# Swapping residues in a minibinder against LSm6

The target is U6 snRNA-associated Sm-like protein LSm6 from Eremothecium gossypii.

Target sequence: MSSAMQGPAVTSSSTFLSNIIGKPVNVKLHSGMLYQGTLESIDGFMNVALVDASEYYESEQNPVIHRYESDVFLRGTQVMYISEL

Starting binder, the first template: SPSPSGVGIEYEGNPKTGDYLIIIGIRLPDGGYLYVVIRNPEEVKELANVLKERLTPEQRQVLLELMREVKKKAEVNKEDLQKIVDFIEKNVVN

Structure prediction before any mutation:
Amino acid sequence: MSSAMQGPAVTSSSTFLSNIIGKPVNVKLHSGMLYQGTLESIDGFMNVALVDASEYYESEQNPVIHRYESDVFLRGTQVMYISEL
Amino acid sequence: SPSPSGVGIEYEGNPKTGDYLIIIGIRLPDGGYLYVVIRNPEEVKELANVLKERLTPEQRQVLLELMREVKKKAEVNKEDLQKIVDFIEKNVVN
């Protein structure tokens, strides 16, 4: 049974993504950067706000590039994928 | 909403601008989700390896069927959606 979303995406996108708000995630960007933090907010355009975020090149197996003390905002157009931890 | 196949898809198109967003949700073995984002046919090419590595063959077929349903019901962006369907069929499923 498919859960394919039909019709207006507004109702579907809020349910689909809201389940990961407040959870630790990896956010991979098309640039190759990876951000690991707690998902504070996300909208229907994949604009992401993270708290307690750490920045890595490609993988958290690499040394951390930066640990952010403030919120990190990632533009939705930069986002390749989000992985729940 | 979890799918029995562990794969779900959301599509949002803007008929005024022609922009669109496809989000594929994949249930991971540990119970969490991976969300993959596609905004144009070029982005699906970047994601081919992720899709092939994270989806079982059965899930790849489900994804293709879901994309075909998205394309069938879309009022705009059908040309791009067809390119995405063709790419998934040739390079992710097969």
């Amino acid at each position: 049974m498919s859960s394919a979303m039909q019709g207006p995406a507004v109702t579907s996108s809020s349910t689909f993504l809201s389940n990961i708000i407040g959870k630790p995630v990896n956010v991979k960007l098309h640039s190759g950067m990876l951000y690991q933090g707690t998902l504070e907010s996300i909208d229907g355009f994949m604009n992401v706000a993270l708290v307690d975020a750490s920045e890595y090149y490609e993988s958290e197996q690499n040394p951390v590039i930066h640990r952010y003390e403030s919120d990190v905002f990632l533009r939705g157009t930069q986002v390749m994928y989000i992985s729940e931890l | 909403s979890p799918s029995p196949s562990g794969v779900g898809i959301e599509y949002e198109g803007n008929p005024k601008t022609g922009d669109y967003l496809i989000i594929i949700g994949i249930r991971l073995p540990d119970g969490g989700y991976l969300y993959v984002v596609i905004r144009n046919p070029e982005e699906v090419k970047e994601l081919a390896n992720v899709l092939k590595e994270r989806l079982t063959p059965e899930q790849r077929q489900v994804l293709l069927e879901l994309m075909r349903e998205v394309k069938k019901k879309a009022e705009v962006n059908k040309e791009d959606l067809q390119k995405i369907v063709d790419f998934i069929e040739k390079n992710v499923v097969n």

Every structure and every effect on binding described here is a computational prediction, not a measurement.

## G32Q

G32, on the binder's third strand, only grazes target E84. Swapping it for glutamine leaves predicted binding about the same. The new side chain rests against target E84 and L85, but covering the end of the target chain seems to add little, and the template keeps glycine.

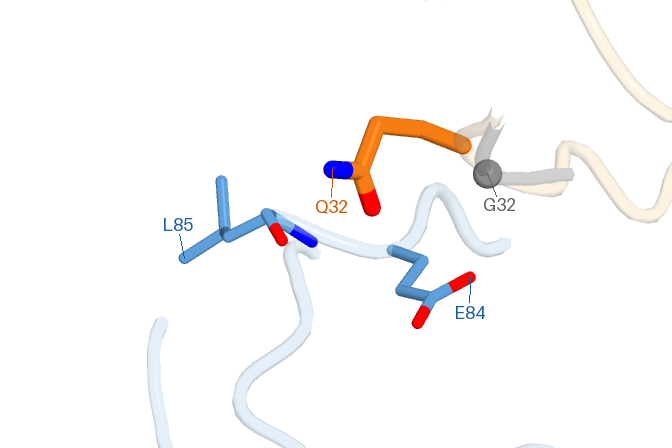
G32Q beside target E84 and L85, with the old side chain in gray, the new one in orange and target residues in blue. Throughout, dashed lines are the polar contacts of just the one model drawn; the text counts only contacts that most of the models share.

## V37F

Further along that strand, binder V37 touches target M46 and forms a backbone hydrogen bond with M80. Phenylalanine makes no clear difference to predicted binding, so valine stays. The ring also reaches target L17, V79, Y81 and I82, but the pose shifts and binder Y33 and Y35 lose hydrogen bonds. Gains and losses may cancel.

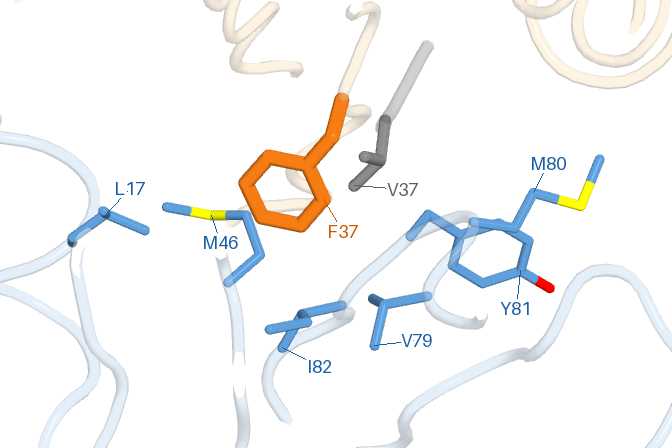
V37F among target L17, M46, V79, M80, Y81 and I82.

## I23L/E46V

Binder I23, on the second strand, sits against target F16, L17 and M46, while E46, on the binder's first helix, hydrogen-bonds to target H30. This variant is predicted to impair binding and is dropped. Leucine keeps isoleucine's partners, whereas valine trades the H30 bond for contact with target M80. That lost bond is a plausible cause, though neither swap is tested alone.

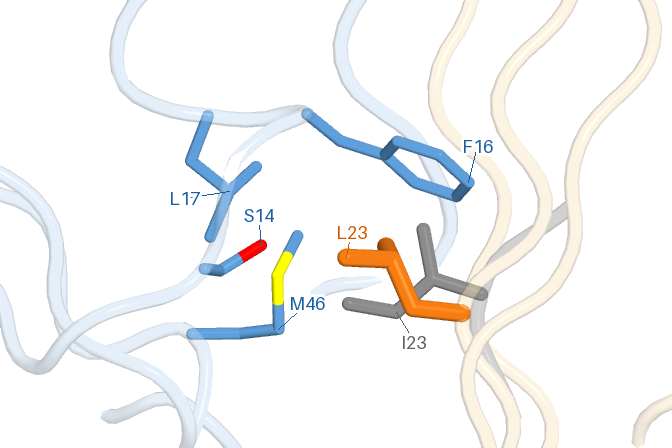
I23L with target S14, F16, L17 and M46.

## S3P/E10D

Binder S3 lies in a loop with no lasting target contact, and E10, on the first strand, leans on target F16. Together the swaps are predicted to improve binding, and both enter the template. In a shifted pose, the shorter D10 touches target S13 as well as F16, while P3 has no steady partner. Proline may stiffen the loop, but either swap could be responsible.

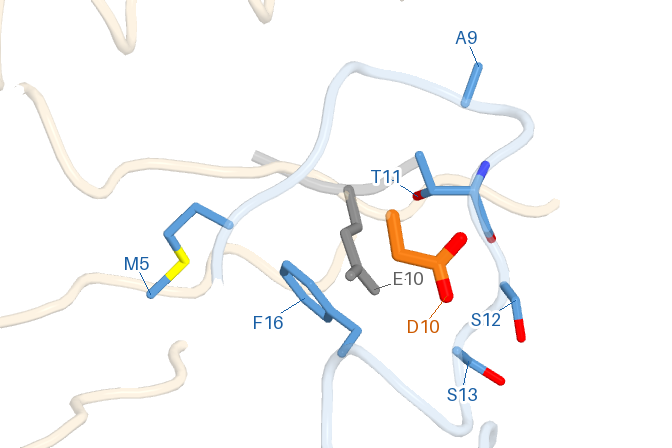
E10D with target M5, A9, T11, S12, S13 and F16.

## Y33R/Y35F

On the binder's third strand, Y33 and Y35 pair through their backbones with target E84 and I82. Y35 also nestles against target F16, L17 and I20 and hydrogen-bonds to the F16 backbone. The prediction is impaired binding, so the template stands.

R33 forms a salt bridge with target E84 and bonds to the N19 backbone, but sits near the positive K23. F35 keeps its packing without the hydroxyl's bond. The pose shifts, parting binder L21 from target F45 and binder D10 and I23 from F16. Repulsion or lost packing may outweigh the salt bridge.

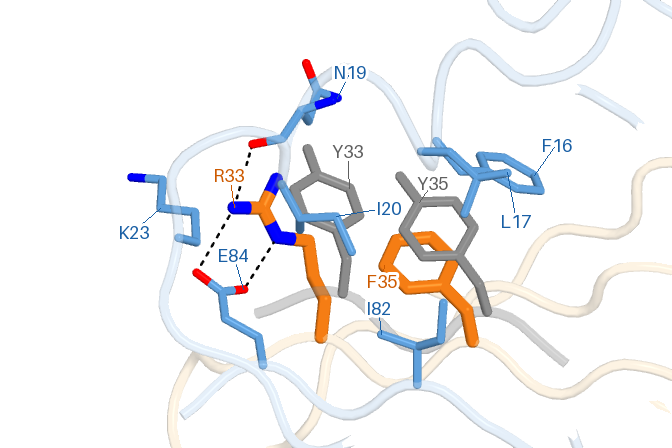
Y33R/Y35F with target F16, L17, N19, I20, K23, I82 and E84.

## G8L/D10V

On the binder's first strand, G8 brushes target F16, and D10 touches S13 and F16. These swaps are predicted to impair binding severely and are discarded. L8 meets target Q6, V10, S13 and F16, while binder V10 makes only glancing contacts. The strand now pairs with the target's N-terminal stretch, but binder I23 loses F16 and L17. The new backbone bonds may come at the expense of more useful hydrophobic packing.

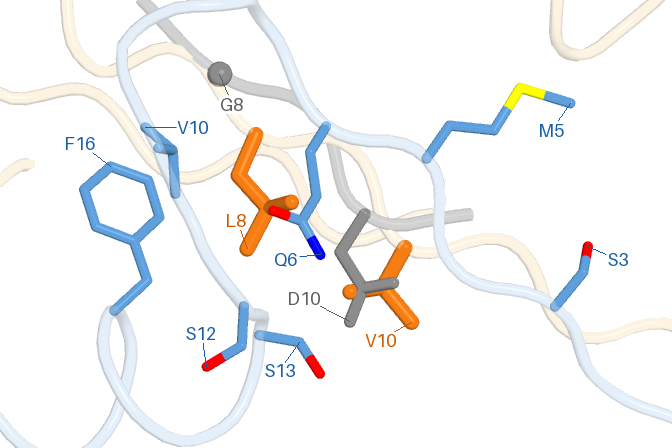
G8L/D10V with target S3, M5, Q6, V10, S12, S13 and F16.

## V36Y/R39N

Binder V36, on the third strand, touches target Y81. In the following loop, R39 hydrogen-bonds to the backbone of target G76 and V79 and lies against T77. Predicted binding is sharply impaired, and neither swap is kept. Y36 still meets Y81, but N39 loses the bonds and the pose moves. Asparagine is probably too short to replace arginine here, although the bulkier Y36 may contribute.

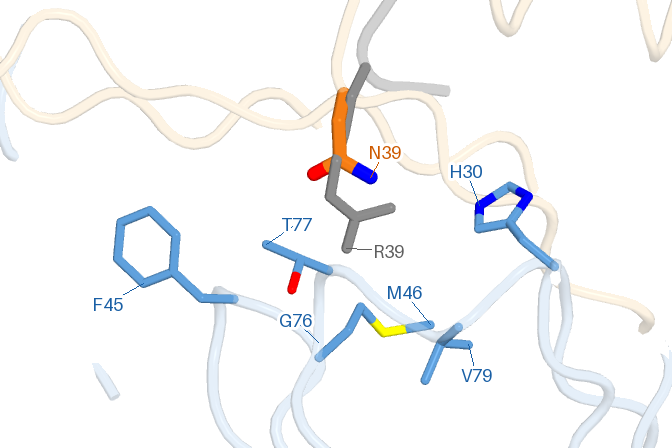
R39N with target H30, F45, M46, G76, T77 and V79.

## G6P/Y11L

Neither the binder's loop residue G6 nor its first-strand Y11 has a regular partner on the target. Predicted binding holds level, and the template is unchanged. P6 skims target N19 and L11 skims T11, probably too lightly to matter.

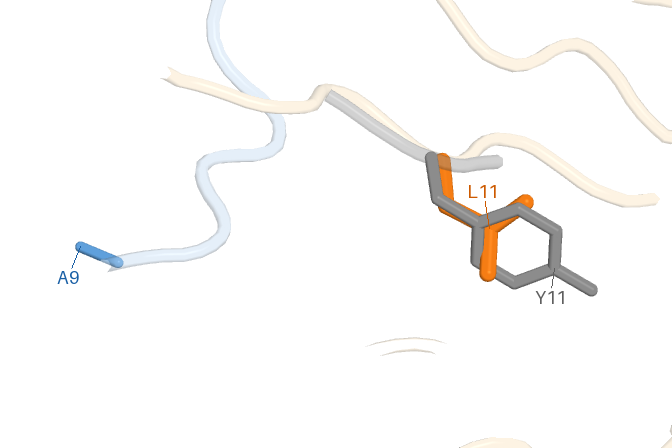
Y11L with target A9.

## L21I/V37W

Binder L21, on the second strand, rests on target F45, while V37 touches M46 and pairs with the M80 backbone. This variant is predicted to impair binding greatly and is set aside. It yields no reliable pose, so its contacts cannot be read. Tryptophan may overfill a site that tolerates phenylalanine, or isoleucine's branching may fit poorly at 21.

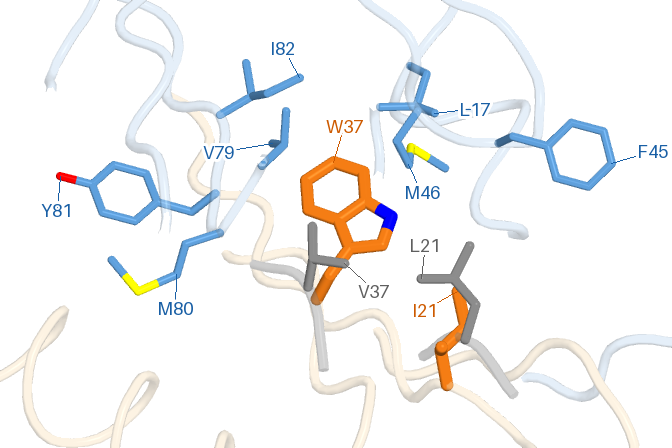
L21I/V37W with target L17, F45, M46, V79, M80, Y81 and I82.

## V36I

This swap adds a carbon to binder V36, which lies against target Y81. The predicted effect on binding is neutral, and valine remains. I36 only brushes target M80 and Y81, and binder V50 loses its Y81 contact, so the extra bulk apparently buys no tighter fit.

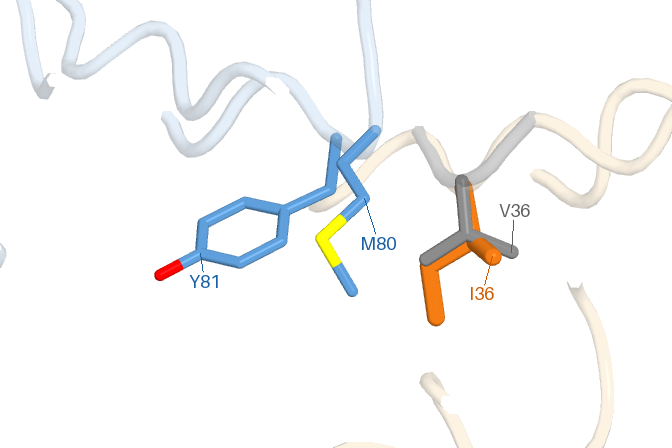
V36I beside target M80 and Y81.

## D10S/Y35F

Binder D10 touches target S13 and F16, and Y35 sits among target F16, L17 and I20, its hydroxyl bonded to the F16 backbone. The pair is predicted to improve binding and becomes the template. S10 keeps S13, F35 keeps the ring's contacts and the pairing with target I82, and binder Y33 gains a hydrogen bond to target N19. Y35F also appears in the poorer Y33R/Y35F variant, which suggests that the accompanying swap matters.

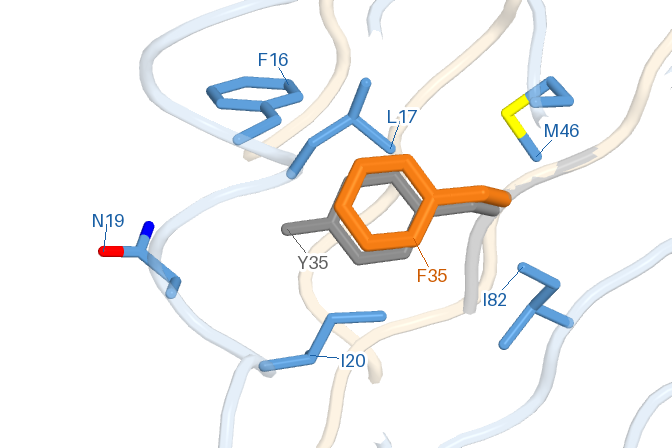
Y35F with target F16, L17, N19, I20, M46 and I82.

## I23F

In this template, binder I23 touches only target M46. Phenylalanine here is predicted to impair binding heavily, so isoleucine stays. The ring adds target S13 and L17, but the pose shifts, breaking the backbone bond from binder V37 to target M80 and the bond from binder E43 to target H30. The larger side chain probably wedges the paired strands apart.

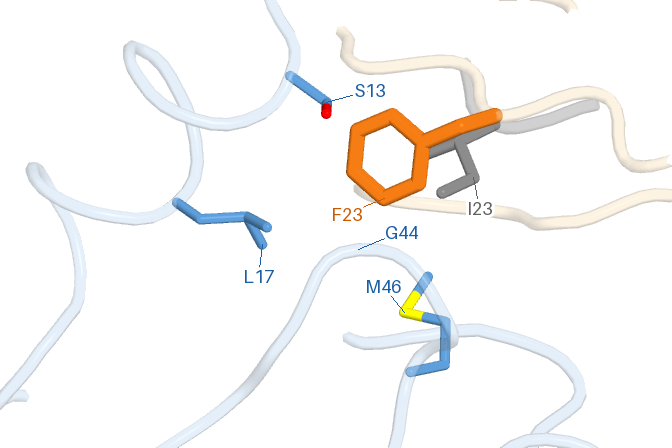
I23F with target S13, L17, G44 and M46.

## F35Y

This variant restores the hydroxyl to binder F35, whose ring contacts target F16, L17 and I20. The result is a predicted impairment of binding, and the template retains phenylalanine. Tyrosine regains its bond to the F16 backbone, but binder Y33 and R54 lose theirs to target N19 and S83. With the swap isolated, the plain ring is favored in this setting, perhaps because satisfying the hydroxyl pulls other contacts out of place.

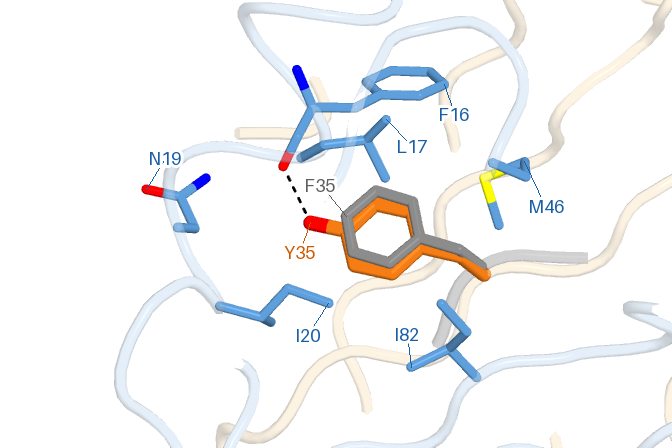
F35Y with target F16, L17, N19, I20, M46 and I82.

## S10Q/K73D

Binder S10 touches target S13, while K73, on the second helix, has no steady target partner. Binding is predicted to stay much the same, and neither swap carries forward. In a shifted pose, Q10 meets target M5 and Q6 and bonds to the backbone of Q6 and G7, while D73 stays unengaged. That end of the target may be too flexible to reward such contacts.

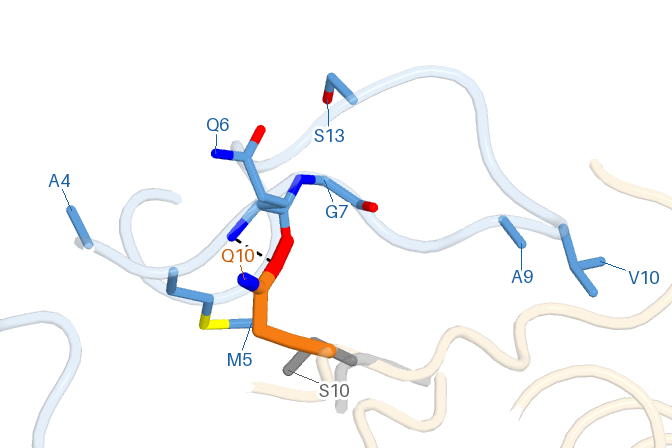
S10Q with target A4, M5, Q6, G7, A9, V10 and S13.

## E43N/A48R

On the binder's first helix, E43 touches and hydrogen-bonds to target H30, and A48 makes no lasting contact. Predicted binding is essentially unaffected, leaving the template as it is. The shorter N43 hardly reaches H30, and R48 finds no partner. The contacts do not explain why losing the bond costs so little.

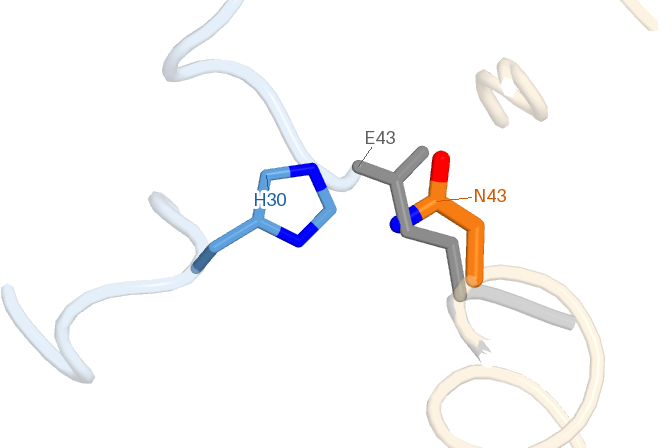
E43N beside target H30.

## Y11T/V70F

Binder Y11, on the first strand, and V70, on the second helix, both lack consistent target contacts. The swaps bring no real change in predicted binding and are not kept. T11 grazes target M5 and V10, and F70 remains unengaged. As the pose shifts, binder E12 gains contacts while L21 loses target F45, possibly an even trade.

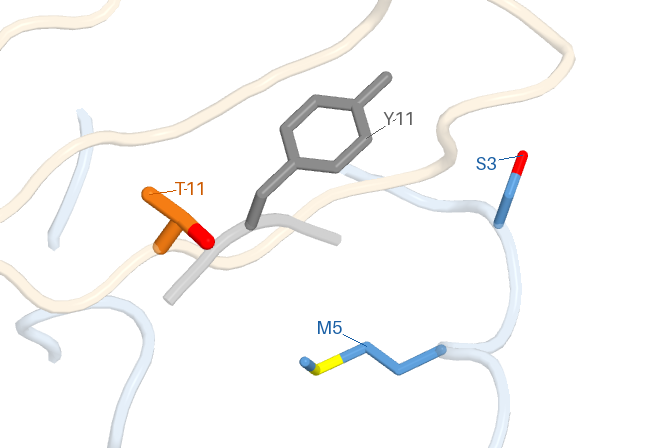
Y11T with target S3 and M5.

## P15L

P15 occupies a binder loop without a steady hold on the target. With leucine, predicted binding is about equal, so proline stays. The pose shifts, but L15 only brushes target F45, likely burying too little surface to help.

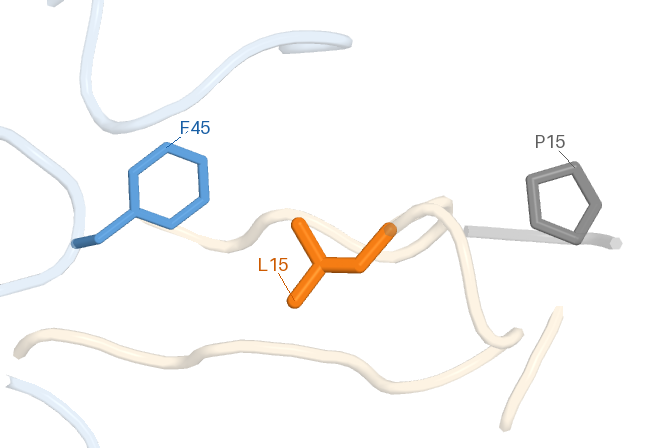
P15L near target F45, with the old binder laid onto the new pose.

## E43H

Histidine replaces binder E43, the helix residue that lies against target H30 and hydrogen-bonds to it. This swap is predicted to improve binding and joins the template. H43 keeps both interactions, and the pose adjusts so that binder V37 also packs against target V79 and M80. The benefit may come from a subtly different seating of the binder.

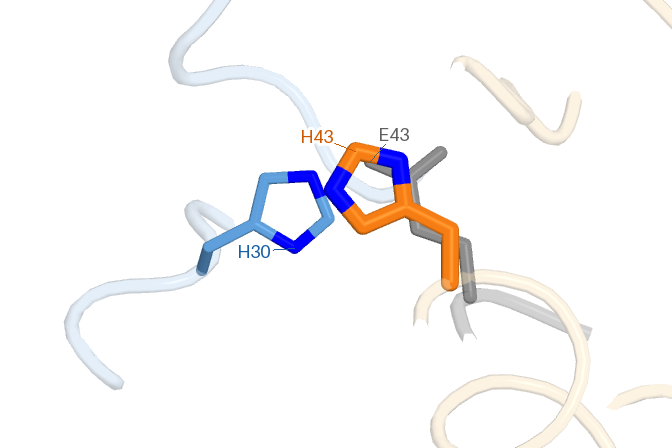
E43H beside target H30.

## H43Q

Binder H43, with its packing and hydrogen bond to target H30, becomes glutamine. Predicted binding is comparable, and histidine stays. Q43 preserves both interactions, while binder V37 loses its added packing on target V79 and M80, so that packing is unlikely to explain histidine's gain alone. Both residues may suit the site because they reach H30 without a negative charge.

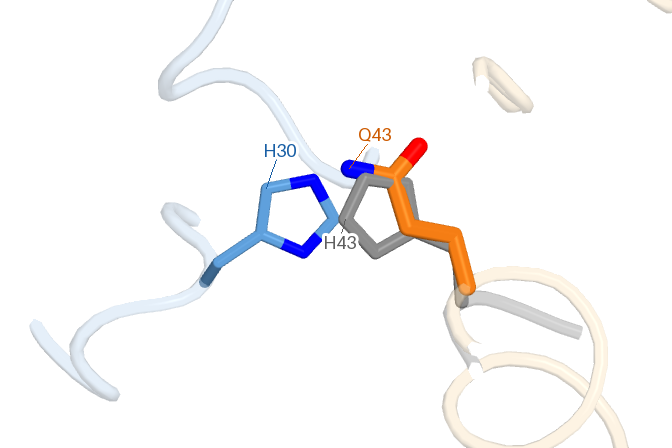
H43Q beside target H30.

## The best design: S3P/E10S/Y35F/E43H

The last template is the best overall, with predicted binding far better than the starting binder's.

Final sequence: SPPPSGVGISYEGNPKTGDYLIIIGIRLPDGGYLFVVIRNPEHVKELANVLKERLTPEQRQVLLELMREVKKKAEVNKEDLQKIVDFIEKNVVN

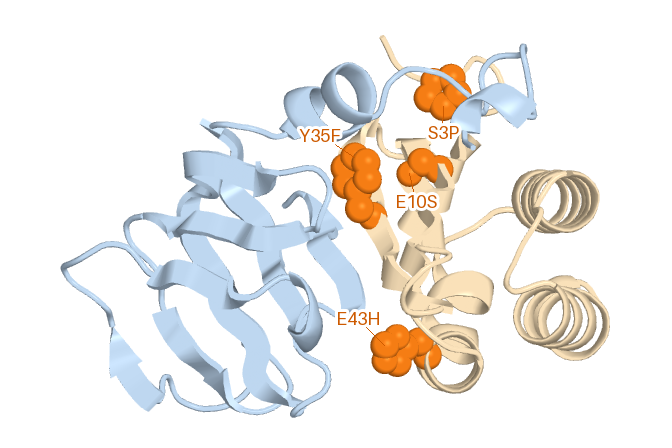
The final complex, with the target in pale blue, the binder in pale orange and side chains that differ from the start as orange spheres.

## What LSm6 wants from a binder

The predictions favor a strand that pairs with the target's own, with binder positions 33, 35 and 37 bonding through the backbone to target E84, I82 and M80. Tyrosine serves at 33, and phenylalanine is preferred to tyrosine at 35, against target F16, L17 and I20. Valine suffices at 36 and 37, while the aliphatic binder residues L21 and I23 cover target F45 and M46, and L34, L47 and V50 surround Y81.

Around this hydrophobic center, the favored binders keep a long hydrogen-bond donor, arginine, at 39. They meet target H30 with glutamate at 46 and histidine or glutamine at 43.

The predictions argue most directly against phenylalanine at binder position 23. They also disfavor I23L/E46V, Y33R/Y35F, G8L/D10V, V36Y/R39N and L21I/V37W, though only as pairs. Extra contacts with the target's ends bring little predicted benefit, and are best avoided when they disturb the central packing or strand pairing.